# Mutational analysis of a minibinder against Helicobacter FliL

The target was the flagellar protein FliL from Helicobacter.

Target sequence: MLSRGSISKLVEVFLLLGFIHMAIGADDMSSYYNVYKTAKFNYPIEKDIISNLKSATPDDIKSGGFIKFKVTLYFDESKLQAEMSAKEDIIRHIIILAVSGFEASTLQSSSGKKELADFIVANVNAILTAGQVRGVAFGDFVIQS

Starting binder sequence: QYKFDLNEEQMKQLKKIIRSLYRKLGKPILEQAEYLYKRYKKEGDEEGKKFFKKVIEELKKEQ

Computed backbone of the complex, before any changes:
């Protein structure tokens, strides 16, 4: 006779691993909203985003680590191309400031990257006048903690 | 043109962003802005230095 938990636990672990693999794969293929499939235009930020990350130890700001990544902004208004070019430096600095508020552990997960993406969209949209960003995509995501 | 001379509209919207970030993240965002300022100053990145100096000034008003 098998023990009360052995087979049930194995089946649960197998199902969870299957769901985890599917979720990870979906997030890894797309930006936040699958925006790269539906948006009419995009703007890749020329310079990499490089920033420190929030320290888990409040008194040791240096322990937070660093991040380097690429950002592409997605939108539907053609006029926004010129505004993106004109405002690239301030947009880049807003993104740097935004990501500096995240911990490295948060950004290791798909949900943390989604939270960062939503935060970037909201803050970048605050300074735009010719249209709105629908979503962002990240590339070459490197964390050193 | 943006070489760090923010016009009135850009400055107004930057202040809104800074207020929102401080409200959500609190004191840690000021500490991160100060670290970024020092790093950009050390690296000779004049635009990053000036931007984060301004961010620090605005964050201190929120305290």
């Amino acid at each position: 006779m098998l023990s009360r938990g052995s087979i049930s636990k194995l089946v649960e672990v197998f199902l969870l691993l299957g769901f985890i693999h599917m979720a990870i794969g979906a997030d890894d293929m797309s930006s936040y909203y699958n925006v790269y499939k539906t948006a009419k235009f995009n703007y890749p930020i020329e310079k990499d985003i490089i920033s420190n990350l929030k320290s888990a130890t409040p008194d040791d700001i240096k322990s937070g680590g660093f991040i380097k990544f690429k950002v592409t902004l997605y939108f539907d208004e053609s006029k926004l191309q010129a505004e993106m070019s004109a405002k690239e430096d301030i947009i880049r600095h807003i993104i740097i400031l935004a990501v500096s508020g995240f911990e490295a552990s948060t950004l290791q997960s798909s949900s943390g990257k989604k939270e960062l993406a939503d935060f970037i969209v909201a803050n970048v949209n605050a300074i735009l006048t010719a249209g709105q960003v629908r979503g962002v995509a990240f590339g070459d995501f490197v964390i050193q903690s | 043109q943006y070489k760090f001379d923010l016009n009135e509209e850009q400055m107004k919207q930057l202040k809104k962003i800074i207020r929102s970030l401080y409200r959500k993240l609190g004191k840690p965002i000021l500490e991160q802005a100060e670290y970024l300022y020092k790093r950009y100053k050390k690296e000779g990145d004049e635009e990053g230095k000036k931007f984060f100096k301004k961010v620090i000034e605005e964050l201190k008003k929120e305290q």

All structures and changes in binding described here came from computation, not from measurement.

## 1. Q10M and Y35F

The predicted grip of the Q10M/Y35F variant on the target tightened relative to the starting design. In binder helix 1, Gln10 had only grazed target Lys87, whereas the nonpolar Met10 packed against target Lys87, Ile90 and Ile127. In helix 2, Phe35 kept the tyrosine's contacts with target Asn52, Ile61, Lys62 and Phe66. The added hydrophobic packing was a plausible explanation, although neither mutation was tested alone. Both were carried forward.

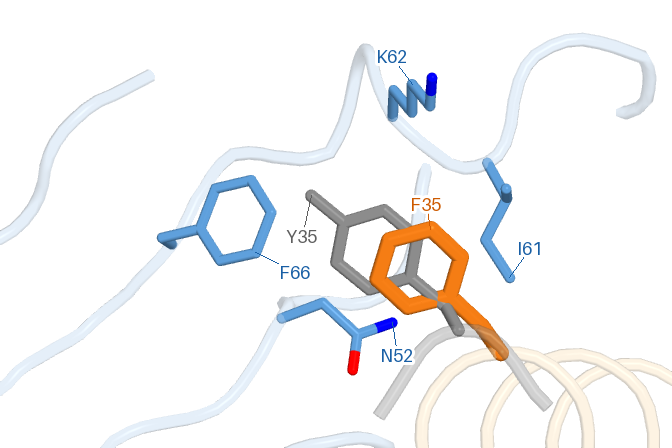
Y35F beside target Asn52, Ile61, Lys62 and Phe66, with the old side chain in gray, the new one in orange and target residues in blue. Throughout, dashed lines are the polar contacts of just the one model drawn; the text goes by what most predictions agree on, which may be fewer bonds.

## 2. L21A and Q32F

L21A with Q32F yielded a binder predicted to grip the target far less firmly than the best design so far. Leu21, in binder helix 1, had rested against target Leu97 and Phe119. Gln32, in helix 2, had hydrogen-bonded to target Asn52 and the backbone of Leu53 and Ser100. The variant could not be placed reliably and was discarded. Alanine may have left a cavity, and a phenylalanine side chain could not have supplied those hydrogen bonds.

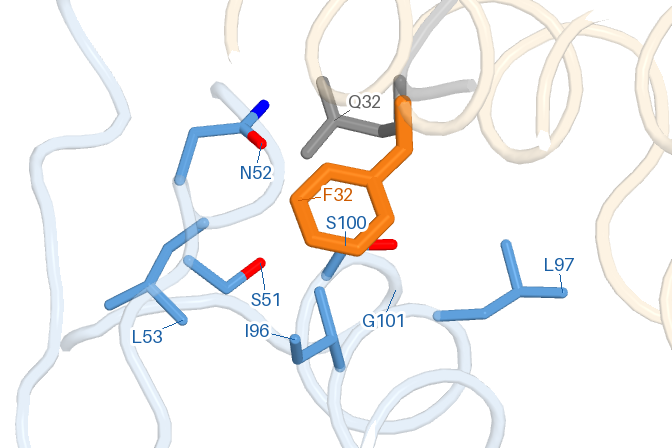
Q32F laid onto the earlier design's pose, near target Asn52, Leu53, Leu97 and Ser100.

## 3. I29F and F51S

Per the model, binding after I29F and F51S moved sharply downward, and the pair was not kept. Binder Ile29, in helix 2, had contacted target Leu97, while Phe51, in helix 3, had covered target His93 and Ile94. No dependable complex emerged. Serine probably gave up nonpolar surface against this target helix, and the larger ring at position 29 may have crowded its surroundings.

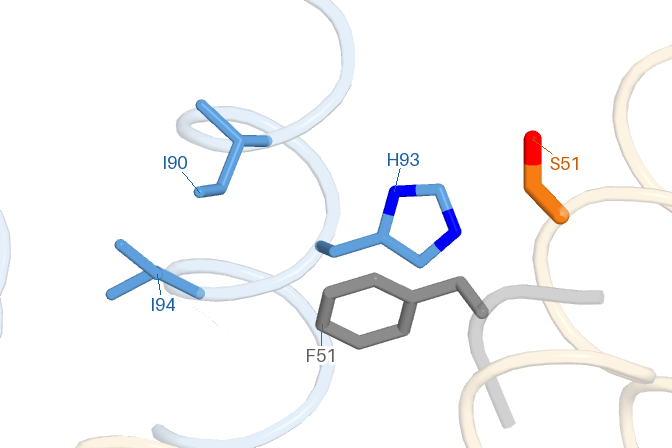
F51S with target Ile90, His93 and Ile94.

## 4. I18T, K24P and E57K

When introduced into this binder, I18T, K24P and E57K severely impaired predicted binding and were rejected. Of the original residues, only Lys24 had made a steady target contact, with Phe119, and the variant's position was uncertain. Proline lacks a backbone amide hydrogen and may have distorted binder helix 1, but effects of Thr18 in that helix or Lys57 in helix 3 could not be excluded.

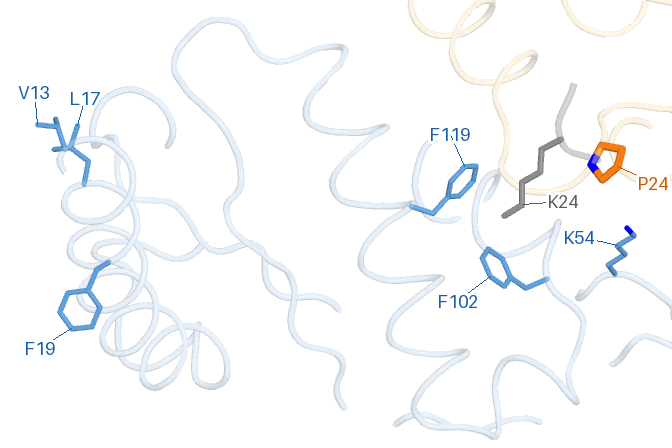
K24P with target residues including Lys54, Phe102 and Phe119.

## 5. Q32M

Q32M was expected to weaken the complex with the target greatly, and this variant was set aside. Binder Gln32 had packed against target Ile61 and Ser100 and hydrogen-bonded to Asn52 and the backbone of Leu53 and Ser100. Methionine has no side-chain amide to make those bonds. No reliable binding mode was found, suggesting that nothing in this particular sequence compensated for their loss.

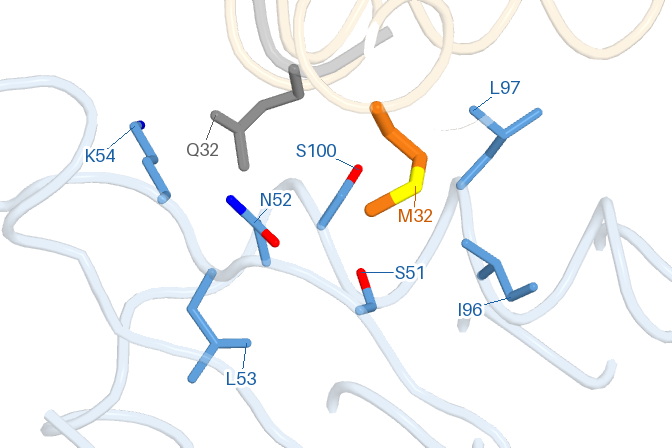
Q32M with target Asn52, Leu53, Ile96, Leu97 and Ser100.

## 6. K12E, K24S and Q32M

The modelled grip of the K12E/K24S/Q32M variant tightened greatly relative to the best design so far. In binder helix 1, position 12 still had no steady target contact, and Ser24 touched target Phe119 as the lysine had. Binder Met32 exchanged the glutamine's hydrogen bonds for packing against target Ile96, Leu97 and Ser100.

The binder also shifted on the target. Its Tyr2 gained a hydrogen bond to the backbone of target Ile50 and a contact with Ile96, while its Asp5 approached the like-charged target Asp89. Binder Met10, Ile17 and Phe35 lost their contacts with target Ile127, Ala126 and Asn52, respectively.

Because Q32M alone had been harmful, K12E, K24S or both apparently enabled an arrangement in which methionine found a hydrophobic seat. Their own contacts did not explain how. All three mutations were carried forward.

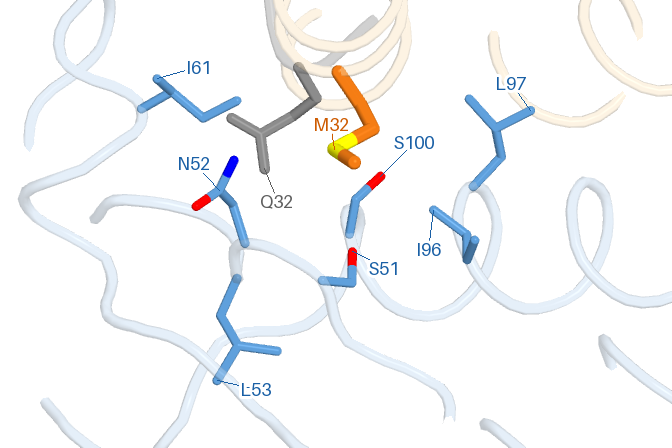
Q32M with target Asn52, Ile61, Ile96, Leu97 and Ser100.

## 7. K3H

K3H yielded a binder computed to hold the target far less firmly than the best design so far, now variant 6. Lys3, in the binder's N-terminal loop, had only brushed target Asp89, Arg92 and His93, and the histidine variant had no well-defined placement. Such light contacts did not account for so large a loss. The mutation was dropped.

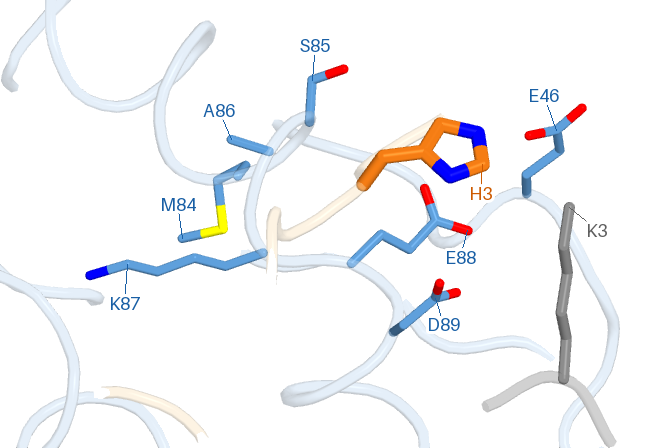
K3H laid onto the earlier design's pose, near target Glu46, Lys87, Glu88 and Asp89.

## 8. M10V, L14Y and K27H

According to the model, binding fell steeply after M10V, L14Y and K27H, and none was retained. In binder helix 1, Met10 had lain against target Lys87 and Ile90, and Leu14 against Ile90 and His93. Lys27, in helix 2, had formed a salt bridge with target Asp59. New contacts could not be assigned. Valine's shorter reach, tyrosine's bulk and the largely neutral histidine's poorer pairing with aspartate were all possible causes.

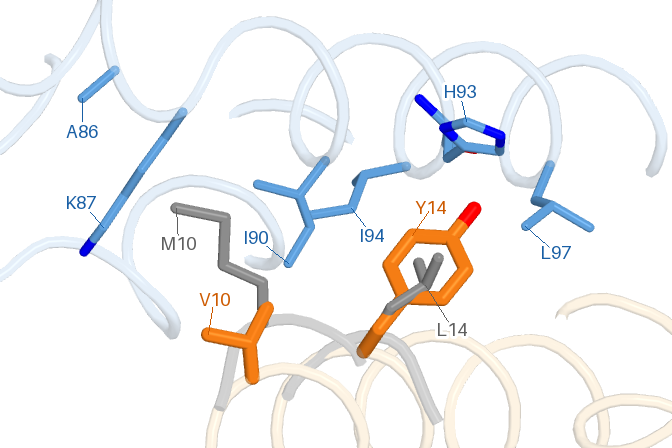
L14Y and M10V laid onto the earlier design's pose, near target Lys87, Ile90, His93 and Ile94.

## 9. I17W, A33S and F52H

Introduced together, I17W, A33S and F52H strongly impaired modelled binding and were discarded. Binder Ile17 (helix 1) had contacted target Ile94, Asn123 and Ile127, Ala33 (helix 2) had skimmed target Leu97, and Phe52 (helix 3) had leaned on target His93. The variant gave no trustworthy complex. Tryptophan may have been too large for its site, and the other mutations added polarity where nonpolar packing may have mattered.

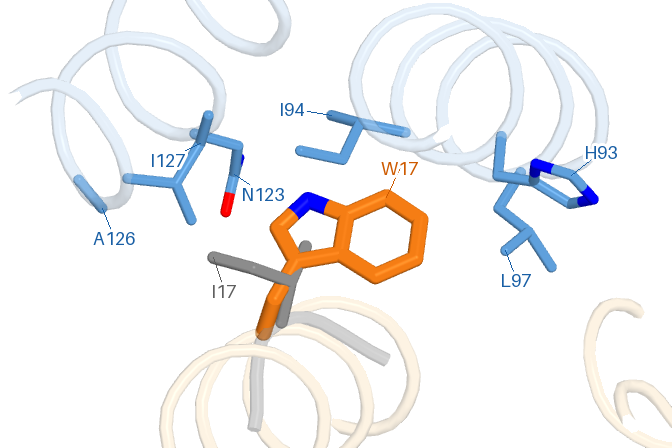
I17W laid onto the earlier design's pose, near target Ile94, Asn123 and Ile127.

## 10. K3L, L21H and F52P

K3L, L21H and F52P were expected to weaken the complex substantially and were not adopted. Binder Lys3 had been peripheral, whereas Leu21 had packed against target Leu97 and Ala98, and Phe52 against target His93. With the new geometry unresolved, the cause remained open. Polar histidine may have suited the hydrophobic patch poorly, proline may have disrupted helix 3, and position 3 had already proved sensitive in this background.

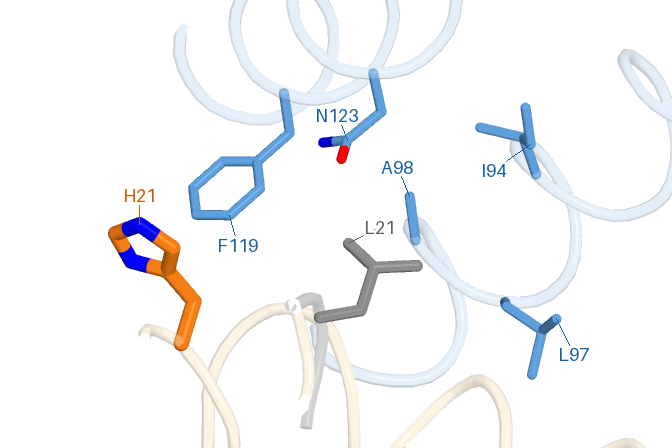
L21H laid onto the earlier design's pose, near target Ile94, Leu97, Ala98 and Phe119.

## 11. L21M

The predicted grip of the L21M variant tightened relative to the best design so far. Binder Met21 preserved the leucine's contacts with target Leu97 and Ala98 and also reached Ile94, Phe119 and Asn123. The longer, flexible side chain appeared to fill the space between these helical segments of the target while remaining nonpolar. Elsewhere, binder Met32 gained contacts with target Ser51 and Asn52, binder Ser24 left target Phe119, and binder Leu25 left target Ala98 and Phe102. L21M was carried forward.

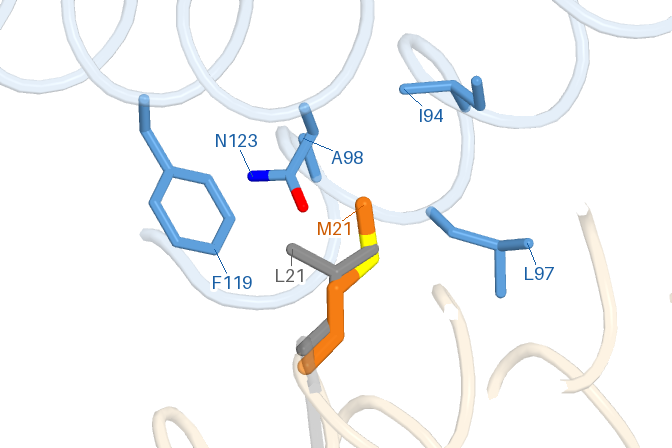
L21M with target Ile94, Leu97, Ala98, Phe119 and Asn123.

## 12. K3H

K3H yielded a binder predicted to grip about as firmly as the best design so far, now variant 11. Like the lysine, binder His3 lightly touched target Asp89, Arg92 and His93, and it also grazed target Lys47. The backbone of binder Asp5 gained a hydrogen bond to target Asp89. The contrast with variant 7 suggested that the Met21 design was more tolerant of this change. K3H was not kept.

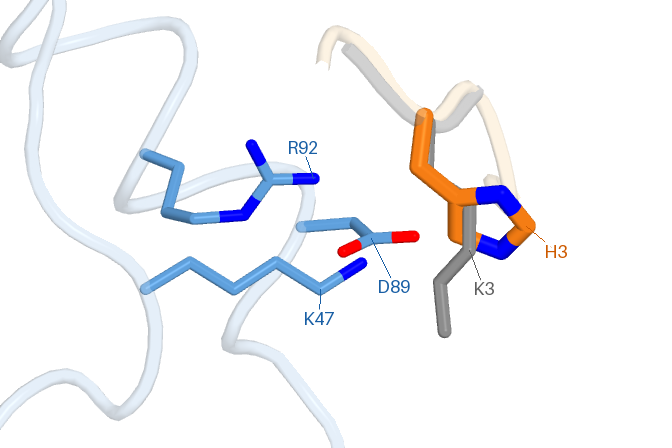
K3H with target Lys47, Asp89 and Arg92.

## 13. N7T and E31N

Per the model, binding after N7T and E31N moved far downward, and the pair was rejected. Binder Glu31, in helix 2, had rested on target Ile61, while Asn7, in the loop before helix 1, had no persistent target contact. The variant could not be positioned with confidence. Asparagine often caps the start of a helix, so a change in the binder's local structure was possible, as was lost packing at position 31.

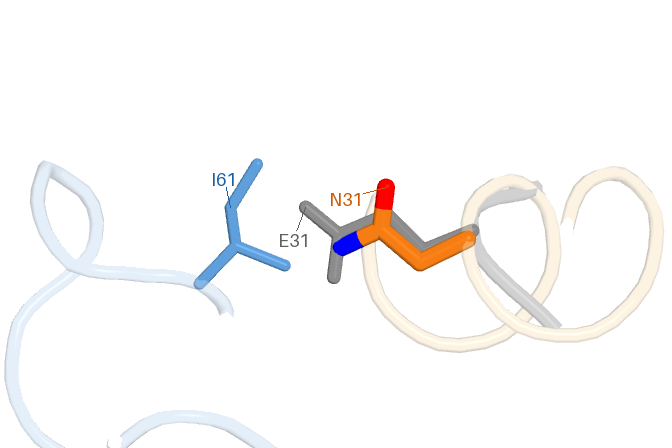
E31N laid onto the earlier design's pose, near target Ile61.

## 14. E31N

When introduced alone, E31N had essentially no effect on predicted binding and was not retained. Binder Asn31 still contacted target Ile61 and added a hydrogen bond to the backbone of target Pro58, while binder Met32 lost contact with target Ser51. This result implicated N7T, alone or in combination with E31N, in the loss seen for variant 13.

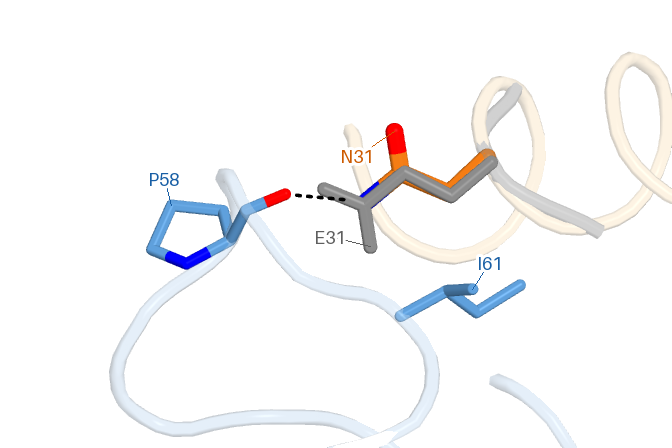
E31N with target Pro58 and Ile61.

## 15. L6M, I18T and I56V

L6M, I18T and I56V were expected to leave the complex much weaker and were discarded. Binder Leu6, in the N-terminal loop, had packed against target Asp89 and Ile90. Binder Ile18 by now touched target Leu97, whereas Ile56, in helix 3, had no steady target partner. No convincing complex was obtained. The smaller, more polar threonine may have compromised packing, but the mutations were not separated.

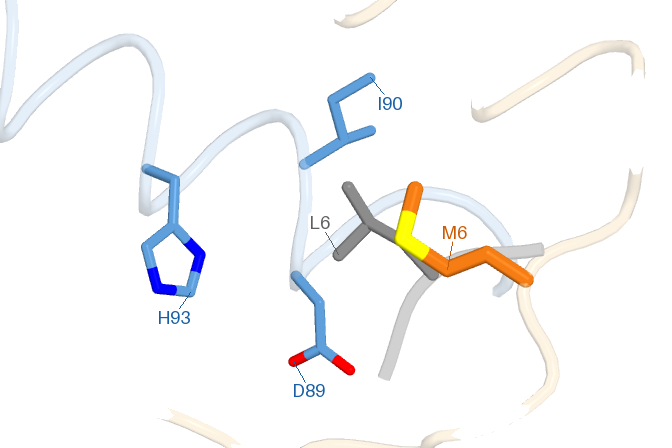
L6M with target Asp89, Ile90 and His93.

## 16. I18T and S20N

The computed grip of the I18T/S20N variant loosened greatly, and neither mutation was kept. In binder helix 1, Ile18 had met target Leu97, while Ser20 had made no lasting target contact. The variant's placement was again unreliable. Every variant containing I18T had fared far worse, consistent with a need for a hydrophobic residue there, although I18T was never isolated and asparagine is itself a poor helix former.

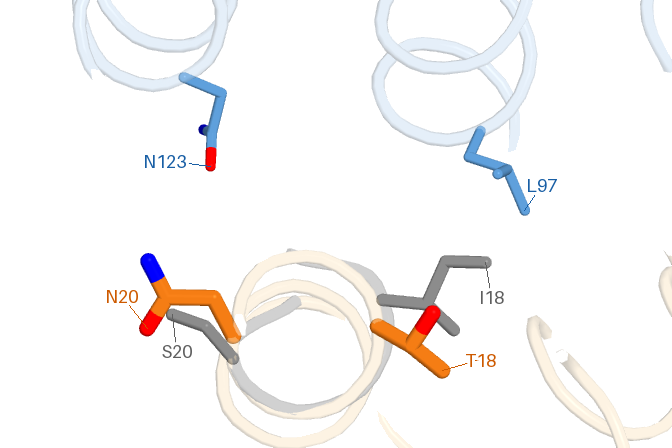
I18T and S20N laid onto the earlier design's pose, near target Leu97 and Asn123.

## 17. K54R

K54R yielded a binder predicted to hold the target about as firmly as the best design so far. Neither lysine nor arginine at this position in binder helix 3 contacted the target steadily, and the positive charge was preserved, which probably explained the neutral result. The mutation was not adopted.

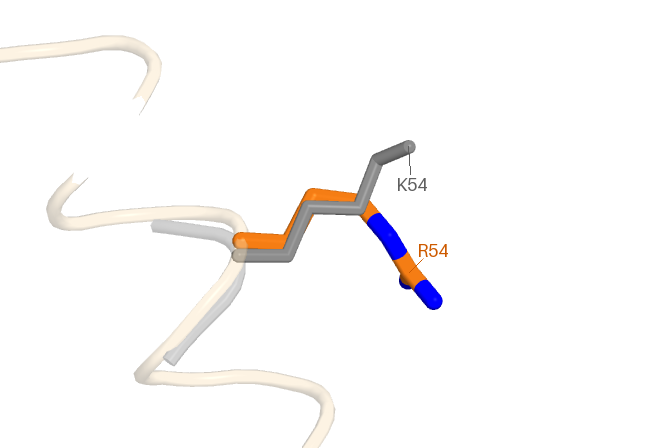
K54R, with no target residue close enough to be drawn.

## Final design and target preferences

The best design overall was variant 11, which carried Q10M, K12E, L21M, K24S, Q32M and Y35F and was predicted to bind far better than the starting design.

Final binder sequence: QYKFDLNEEMMEQLKKIIRSMYRSLGKPILEMAEFLYKRYKKEGDEEGKKFFKKVIEELKKEQ

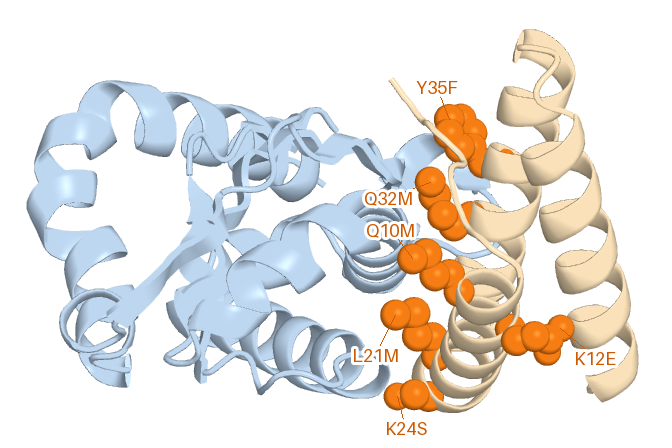
The final complex, with the target in pale blue, the binder in pale orange and side chains that differ from the start as orange spheres.

The predictions favored a hydrophobic binder face covering target Ile90, Ile94, Ile96 and Leu97 and extending to Phe119. In the confidently modelled final interface, binder Leu6, Met10, Leu14, Ile17, Ile18, Met21, Leu25, Ile29, Met32 and Leu36 supplied that face. The clearest preference was for a long, flexible, nonpolar side chain at position 21. Methionine at position 10 was favored as part of a pair, and at position 32 only alongside Glu12 and Ser24, with hydrogen-bonding glutamine preferred in their absence. Hydrogen bonds joined the binder's Gln1 backbone to target Arg92, binder Tyr2 to the target Ile50 backbone, and binder Tyr40 to target His93, although their importance was not tested.

The predictions disfavored variants that put small or polar residues at binder positions 18, 21, 51 or 52, bulky aromatics at 14, 17, 29 or 32, or proline within a helix. Those changes came in combinations, so individual blame remained uncertain. The results also argued for caution at loop positions 3 and 7 despite their sparse contacts, and for judging each mutation in the sequence that would carry it.